# Designing a minibinder for holo-[acyl-carrier-protein] synthase

The target is holo-[acyl-carrier-protein] synthase from a Syntrophomonadaceae bacterium.

Target sequence: MIGIDLIEIERLKAAMLRTGRFKTRVFTPDEISYCESKANPYQSFAARFAAREAFRKLHPSFTAGIQYHEVEVAVGPEGRPFFKLHGEALVRVEKLNIGHIDLSLSHAGDYAMAAAVAVVEYKGG

Starting binder: VKRRLRVTVKLPDGRTLYFEQIGEAEEYSAPNLDGYTYAELAARFLADHFKDYGDVEVTAEID

Predicted starting complex, target first:
């Protein structure tokens, strides 16, 4: 399974500045704290929004009924991003027997980009 | 308009993994990617993702 998404950084920035609730409705407090600590906060926000869209592209059952905050992007040791799933997102991943979802974030030109890769575990019983 | 991104990953153990994504032509033709195509960036992401398996070969195409 693969999901890849591109987000135009300036369009996300404009959306966040237009409505004060966008930031808190989409991103978790930990994500907000992390992104606002960076030299380029909107690049970091756009990458995390792209990650949520990339997650939705992994499987048809992820396209609806999952809230933005359920697909949290956290940063592990050495700065490597990973999904921290909550609620319905976590339930659906478990139902599909997905053992792990790898996440990569980057940017190029005007865009932030995210890639999500999932491998279904083959060991059934 | 919908288009298809296809990614092929050749693992060092001889296995080939195939990935496919259906997306909008506007996204796949996005300008200002620092001289890269969307497919080239996708291949670079997948190569980095699988780097712990050893030397992998990744190709990506949008049809």
């Amino acid at each position: 399974m693969i999901g890849i998404d591109l987000i135009e950084i300036e369009r996300l920035k404009a959306a966040m500045l237009r409505t004060g609730r966008f930031k808190t409705r989409v991103f978790t407090p930990d994500e907000i704290s992390y992104c606002e600590s960076k030299a380029n906060p909107y690049q970091s926000f756009a990458a995390r929004f792209a990650a949520r869209e990339a997650f939705r592209k992994l499987h048809p059952s992820f396209t609806a009924g999952i809230q933005y905050h359920e697909v949290e992007v956290a940063v592990g040791p050495e700065g490597r991003p990973f999904f921290k799933l909550h609620g319905e997102a976590l339930v659906r991943v478990e139902k599909l027997n997905i053992g792990h979802i790898d996440l990569s974030l980057s940017h190029a030109g005007d865009y932030a980009m995210a890639a999500a890769v999932a491998v279904v575990e083959y060991k059934g019983g | 308009v919908k288009r298809r991104l296809r990614v092929t990953v050749k693992l060092p153990d001889g296995r080939t993994l195939y990935f496919e994504q259906i997306g909008e032509a506007e996204e796949y033709s996005a300008p200002n990617l620092d001289g890269y195509t969307y497919a080239e960036l996708a291949a670079r992401f997948l190569a980095d993702h699988f780097k712990d398996y050893g030397d992998v070969e990744v190709t990506a195409e949008i049809d």

All structures and binding effects here are model predictions, and experiments might show otherwise.

## The binder's second helix and the preceding loop

Step 1. What does Tyr18→Ser/Asp34→Gly/Leu41→Phe/Phe45→Leu do to the starting binder?

Prediction: The modelled interface improves, and this variant becomes the incumbent. The starting binder has no reliable placement, whereas the variant docks through its second helix. Phe41 rests on target Ser106, His107, Ala108 and Met113, and Leu45 on target Ser104, Leu105 and Met113 through Ala115. Loop residue Gly34 only grazes the target, and strand residue Ser18 makes no lasting contact. Moving the aromatic ring one helical turn may improve the fit, though no replacement is tested alone.

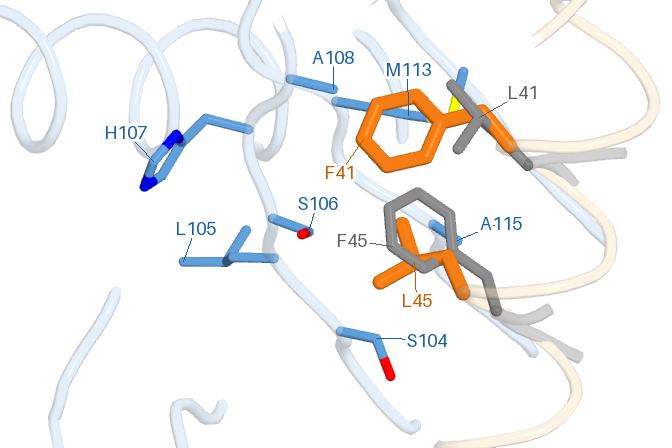
Phe45→Leu and Leu41→Phe beside target Ser104, Ser106, Ala108 and Met113, with old side chains gray, new ones orange and target residues blue. Here and below, any dashes link polar atoms that lie close in one sampled model; the text follows the consensus of the predictions, so the two can differ.

Step 2. How does the loop respond to Pro31→Leu/Leu33→Tyr?

Prediction: Predicted affinity decreases, and the incumbent stays. Pro31 makes a backbone hydrogen bond to target Tyr111, while Leu33 lies against target Leu6 and Tyr111. The variant has no dependable pose, perhaps because the loop loses proline's rigidity or cannot accommodate the larger tyrosine.

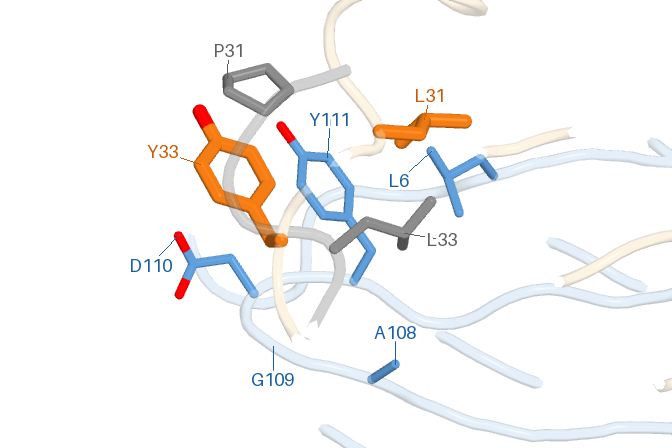
Leu33→Tyr and Pro31→Leu, overlaid on the earlier design's pose, near target Leu6 and Tyr111.

Step 3. What follows from Pro31→Asp/Phe41→Asn?

Prediction: The modelled interface deteriorates, so the pair is dropped. No convincing docking remains. A small polar asparagine probably cannot cover target Ala108 and Met113 as Phe41 does, although the aspartate may also disturb the loop beside target Tyr111.

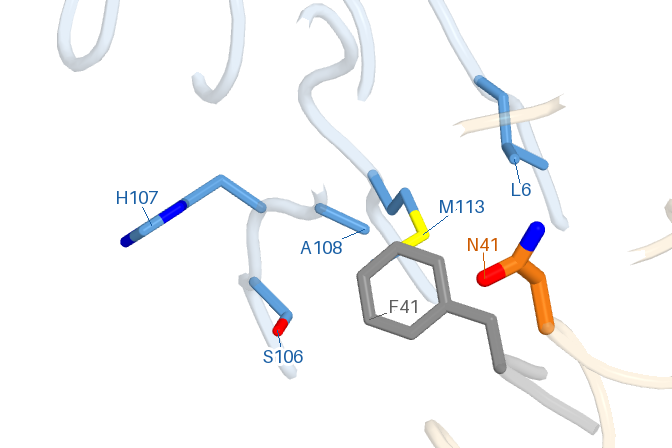
Phe41→Asn with target Ser106, His107, Ala108 and Met113.

Step 4. How does Gln21→His/Phe41→Val/His49→Lys compare with the incumbent?

Prediction: Predicted affinity decreases sharply, and the variant is discarded. Strand residue Gln21 hydrogen-bonds to the backbone of target Ile4. His49, on the second helix, bonds to target Asp102 and touches target Val117. Lysine could in principle pair with that aspartate, but with these anchors altered and the Phe41 ring gone, the binder's placement becomes uncertain.

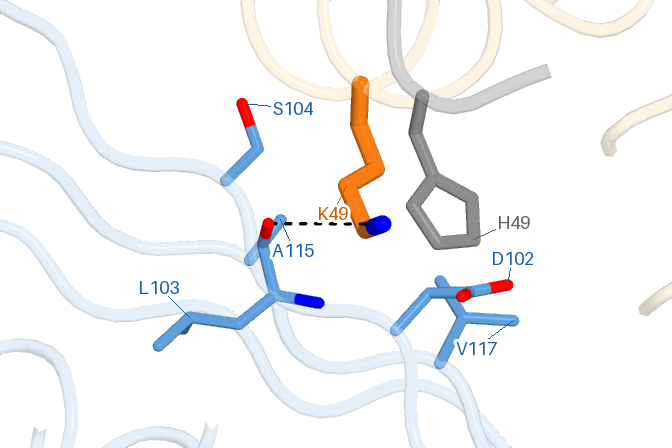
His49→Lys near target Asp102, Ser104 and Val117.

## The binder's strands and second helix

Step 5. What is the effect of Val1→Met/Thr16→Glu/Gly23→Val, at the N-terminus and in the second strand?

Prediction: Predicted affinity increases, and all three carry forward. None of these positions touches the target consistently, before or after. Elsewhere, Leu5 gains contact with target Ile4, Gln21 with target Lys57, and Asn32 with target Asp110. The Pro31 and His49 hydrogen bonds disappear, as does Leu46's contact with target Ala115. Valine suits strands better than glycine and may steady the fold, but the contacts do not establish a cause.

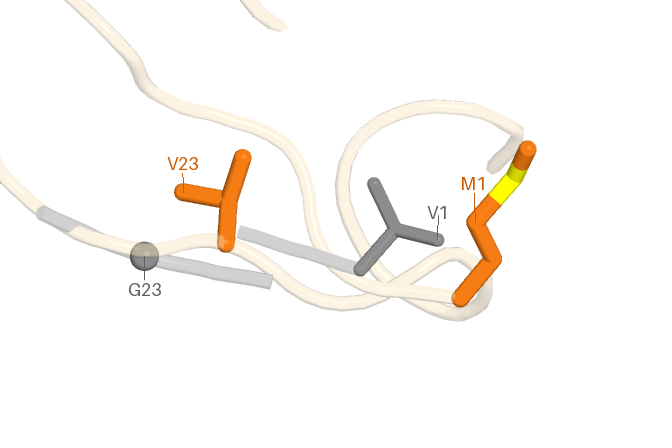
Val1→Met and Gly23→Val, with no target residue close enough to draw.

Step 6. What comes of Tyr36→Met/Ala42→Val?

Prediction: The modelled interface improves, giving a new incumbent. Loop position 36 just brushes target Ala108 with either side chain. Helix position 42 keeps its contact with target Met113, where valine offers more nonpolar surface. Phe19 and Leu46 now meet target Ile4 while Leu5 leaves it, so the benefit may come from a small repacking.

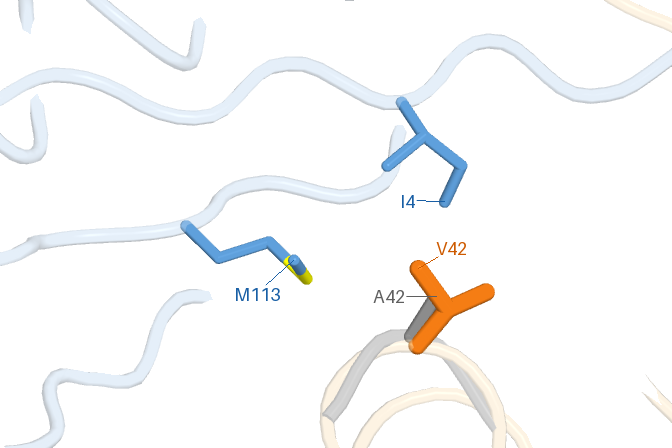
Ala42→Val beside target Ile4 and Met113.

Step 7. How does the binder fare with Gln21→Ser/Ala30→Lys/Tyr38→Leu/Leu45→Tyr?

Prediction: The modelled interface deteriorates severely, and the incumbent stands. The set alters Gln21's partnership with target Ile4, Ala30's with target Tyr111, and Tyr38's with target Leu6 and Met113. It also returns an aromatic ring to position 45, over target Ala114 and Ala115. Crowding there or serine's short reach could explain the lack of a reliable pose.

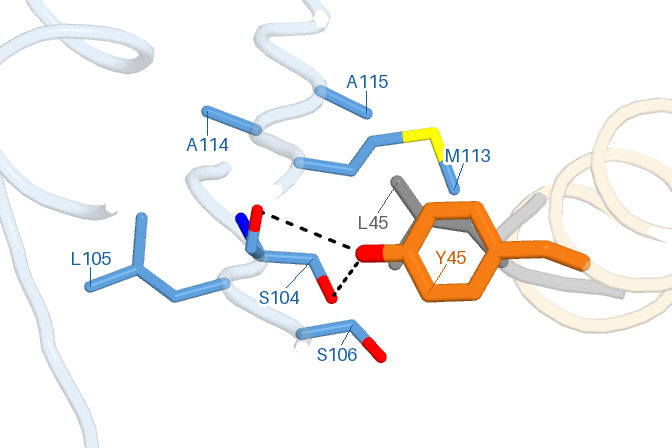
Leu45→Tyr with target Ser104, Met113, Ala114 and Ala115.

Step 8. Where does Gln21→Glu/Phe41→Leu/Arg44→Ala/Leu46→Met lead?

Prediction: There is a large decrease in predicted affinity, and nothing is kept. Glutamate lacks the amide hydrogen-bond donor that Gln21 can offer the backbone of target Ile4, and leucine covers less surface than Phe41. Either could explain the uncertain docking. The other helix positions seem less involved: Arg44 only skims target Ser106 through Ala108, and Leu46 touches target Ile4.

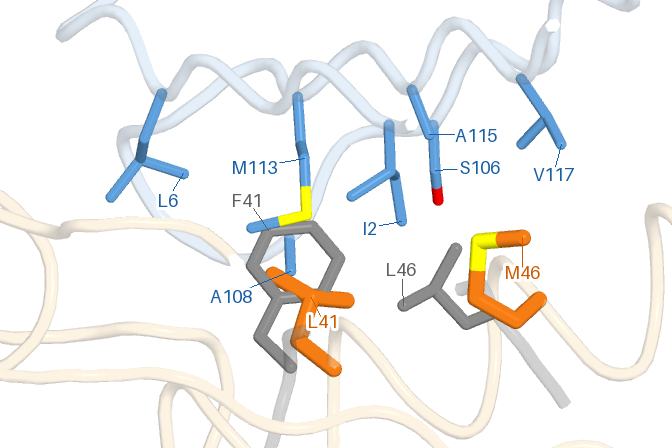
Phe41→Leu and Leu46→Met near target Ile2, Leu6, Ser106 and Met113.

Step 9. What happens with Val9→Ile/Ala47→Lys, in the first strand and second helix?

Prediction: Predicted affinity increases, and the pair joins the incumbent. Neither original residue holds a contact with the target. Ile9 now lightly touches target Ile2, Phe50 loses its contact there, and Lys47 has no steady partner. These small shifts do not clearly explain the gain.

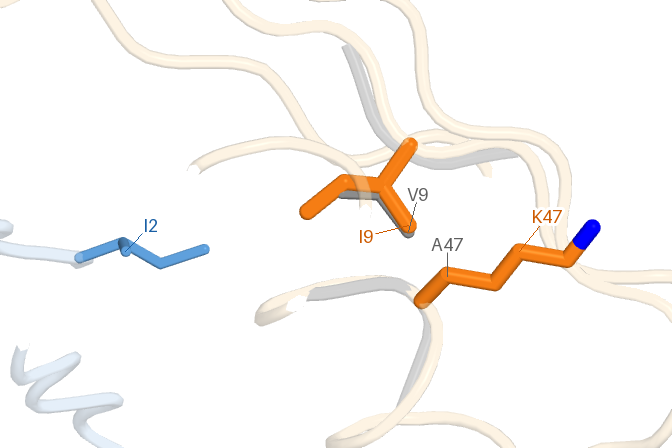
Val9→Ile and Ala47→Lys, with target Ile2.

## Around target Ser106 and Met113

Step 10. What does Phe41→Tyr/His49→Phe do on the second helix?

Prediction: The modelled interface deteriorates greatly, so the incumbent remains. Tyr41 adds a hydrogen bond to target Ser106 but gives up target Leu6 and His107. Phe49 reaches target Leu103 but cannot make the hydrogen bond His49 now has with target Ser104. Leu45 also loses target Ser104 and Ala114. New contacts from Pro31 and Phe50 apparently fail to offset a poorer seating of the helix.

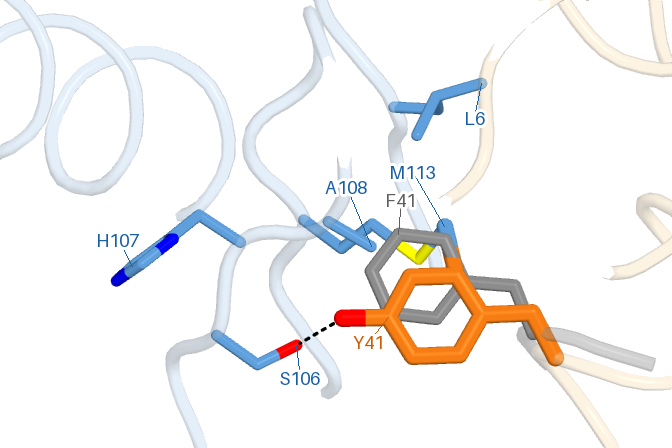
Phe41→Tyr beside target Leu6, Ser106, His107 and Met113.

Step 11. And what of Phe41→Val/Val42→Ala?

Prediction: Predicted affinity decreases steeply, and both are rejected. These neighbours each pack against target Met113, and shrinking them leaves no trustworthy pose. Earlier incumbents dock with Ala42, which makes the missing ring the likelier cause.

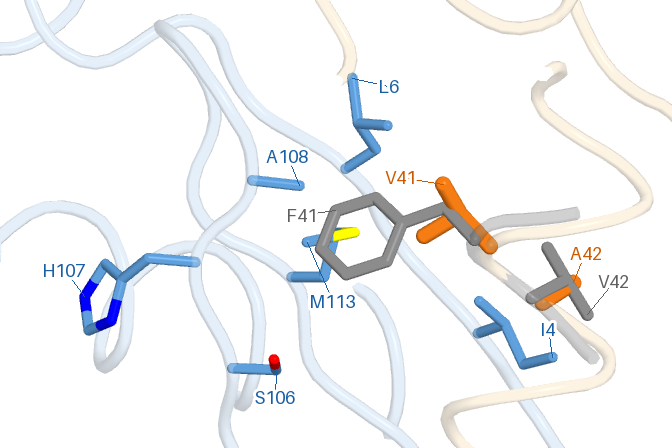
Phe41→Val and Val42→Ala near target Leu6, Ala108 and Met113.

Step 12. What results from Phe19→Asn/Asn32→Ser/Leu33→Tyr?

Prediction: A major deterioration of the modelled interface leaves the incumbent in place. Strand residue Phe19 covers target Ile2 and Ile4, a nonpolar patch ill suited to asparagine. In the loop, Asn32 hydrogen-bonds to target Asp110, including backbone to backbone, and Leu33 sits on target Leu6 and Tyr111. As in step 2, a variant carrying Tyr33 finds no secure placement.

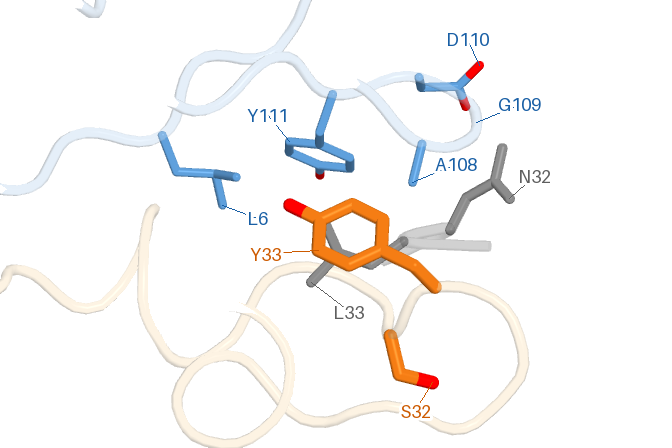
Leu33→Tyr and Asn32→Ser with target Leu6, Asp110 and Tyr111.

Step 13. How does Asn32→His/Phe41→Gln perform?

Prediction: Predicted affinity decreases substantially, and the pair is set aside. The docking is again uncertain. Histidine may not reproduce Asn32's bonding to target Asp110, and flexible, polar glutamine is probably a poor substitute for a flat ring against target Leu6 and Met113.

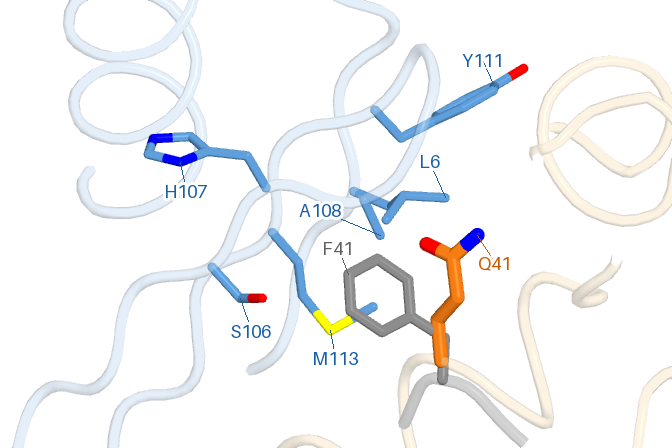
Phe41→Gln near target Leu6, Ser106, Ala108 and Met113.

## The target's first strand and the turn near Asp110

Step 14. What does Glu26→Ala/Glu27→Ala/Gly34→Ala/Leu45→Met bring?

Prediction: The modelled interface deteriorates markedly, and the incumbent holds. On the first helix, position 26 trades a faint contact with target Arg11 for one with target Tyr111. Ala27 still touches target Leu6 and avoids the like charge of target Asp5, but forfeits Glu27's salt bridge to target Lys57. Ala34 presses on target Ala108, and Met45 extends to target Leu105 and Ser106. The lost salt bridge may outweigh this added packing, or the new side chains may crowd the site.

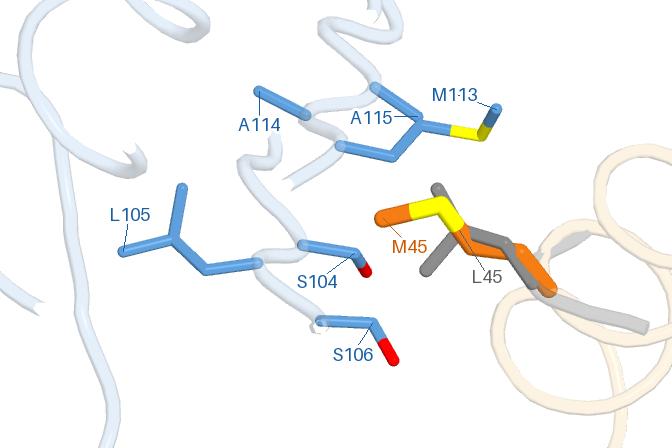
Leu45→Met with target Ser104, Leu105, Ser106 and Met113.

Step 15. What is expected of Gln21→His/Ala30→Arg/Asn32→Lys?

Prediction: Predicted affinity decreases heavily, and none of these carries forward. Although target Asp110 is acidic, two basic loop residues yield no reliable pose. Arginine may be too bulky for Ala30's spot on target Tyr111, and the hydrogen bonds of Gln21 and Asn32 may depend on their amide shapes.

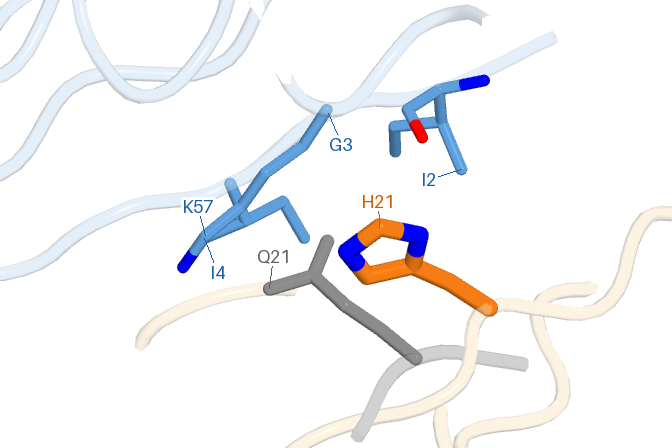
Gln21→His beside target Ile2, Gly3, Ile4 and Lys57.

Step 16. How does the loop take Pro31→Ser/Asn32→Asp/Gly34→Asn?

Prediction: The modelled interface deteriorates considerably, so the incumbent is unchanged. Asp32 keeps the backbone bond with target Asp110, but the second hydrogen bond gives way to a close pairing of negative charges. Leu33 loses target Leu6, while Ser31, like proline, only brushes target Tyr111. Asn34 and Glu27 gain hydrogen bonds to the backbones of target Gly109 and Leu6, respectively, but repulsion plausibly dominates.

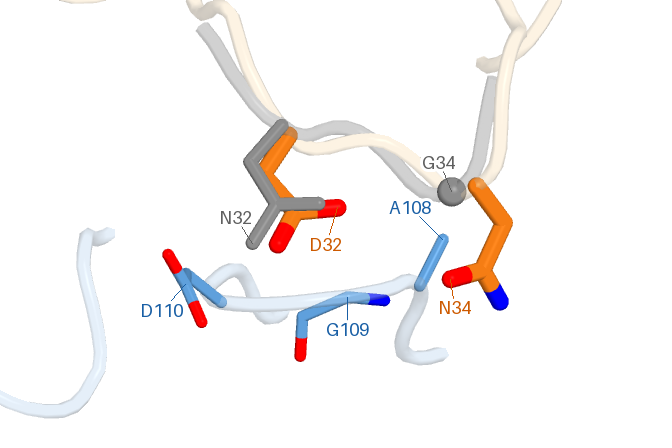
Asn32→Asp and Gly34→Asn with target Ala108, Gly109 and Asp110.

Step 17. What is the outcome of Phe19→Tyr/Leu33→Phe?

Prediction: Predicted affinity decreases by a wide margin, and the variant is dropped. Both replacements look conservative, yet its placement is uncertain. Tyrosine brings a hydroxyl toward nonpolar target Ile2 and Ile4, and a ring may not fit Leu33's space by target Leu6 and Tyr111.

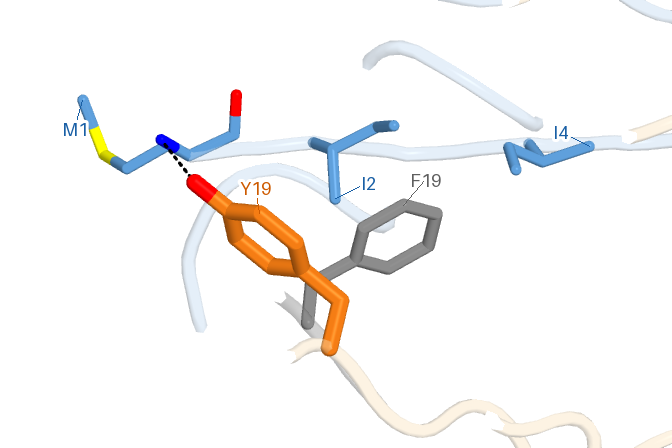
Phe19→Tyr near target Met1, Ile2 and Ile4.

Step 18. What follows from Ala30→Lys/Pro31→Thr/Leu33→Ala/Val42→Ala?

Prediction: The modelled interface deteriorates strongly, and the incumbent is retained. Lys30 makes less contact with target Tyr111 than alanine does. Thr31 settles against target Leu6 and Tyr111, Ala33 exchanges target Leu6 for Ala108, and Ala42 still meets target Met113. Asn32, though unchanged, loses all contact with target Asp110, suggesting that its neighbours hold it in position.

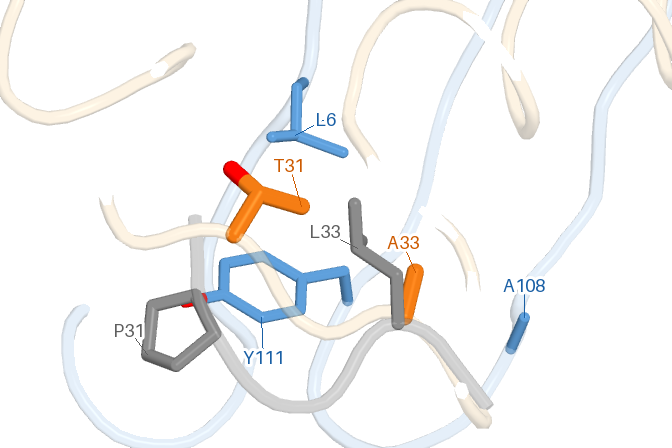
Leu33→Ala and Pro31→Thr with target Leu6, Ala108 and Tyr111.

## What the target asks of a binder

The best design is the incumbent from step 9, which combines the replacements of steps 1, 5, 6 and 9. Its predicted affinity is far above that of the start, and its interface is modelled with confidence.

Final binder: MKRRLRVTIKLPDGRELSFEQIVEAEEYSAPNLGGMTYAEFVARLLKDHFKDYGDVEVTAEID

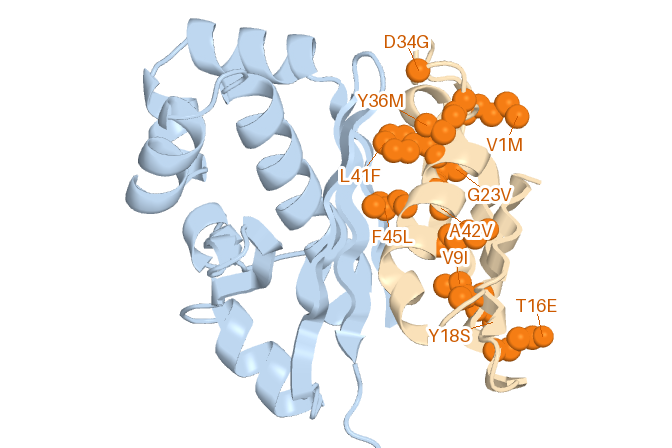
The whole final complex, with the target pale blue, the binder pale orange and side chains that differ from the start as orange spheres.

Because replacements come in groups, single-position preferences are inferences. The predictions favor a largely nonpolar helix face across the target's strands. Binder Phe41 covers target Leu6, Ser106 through Ala108 and Met113, while Leu45 lies over the small target residues Ser104, Ala114 and Ala115. Binder Tyr38 and Val42 add packing on target Met113, and Phe19 and Leu46 supply hydrophobic cover for target Ile4.

Around this core, the predictions favor well-matched polar groups: binder Gln21 for the backbone of target Ile4, Glu27 for target Lys57, a neutral Asn32 for target Asp110, and His49 for target Ser104. Beside target Tyr111, they favor a small residue at binder position 30 and leucine at 33.

They disfavor variants with smaller or more polar side chains at binder position 41, polar groups at 19, aromatic rings at 33 or 45, long basic residues at 30, or a negative charge facing target Asp110.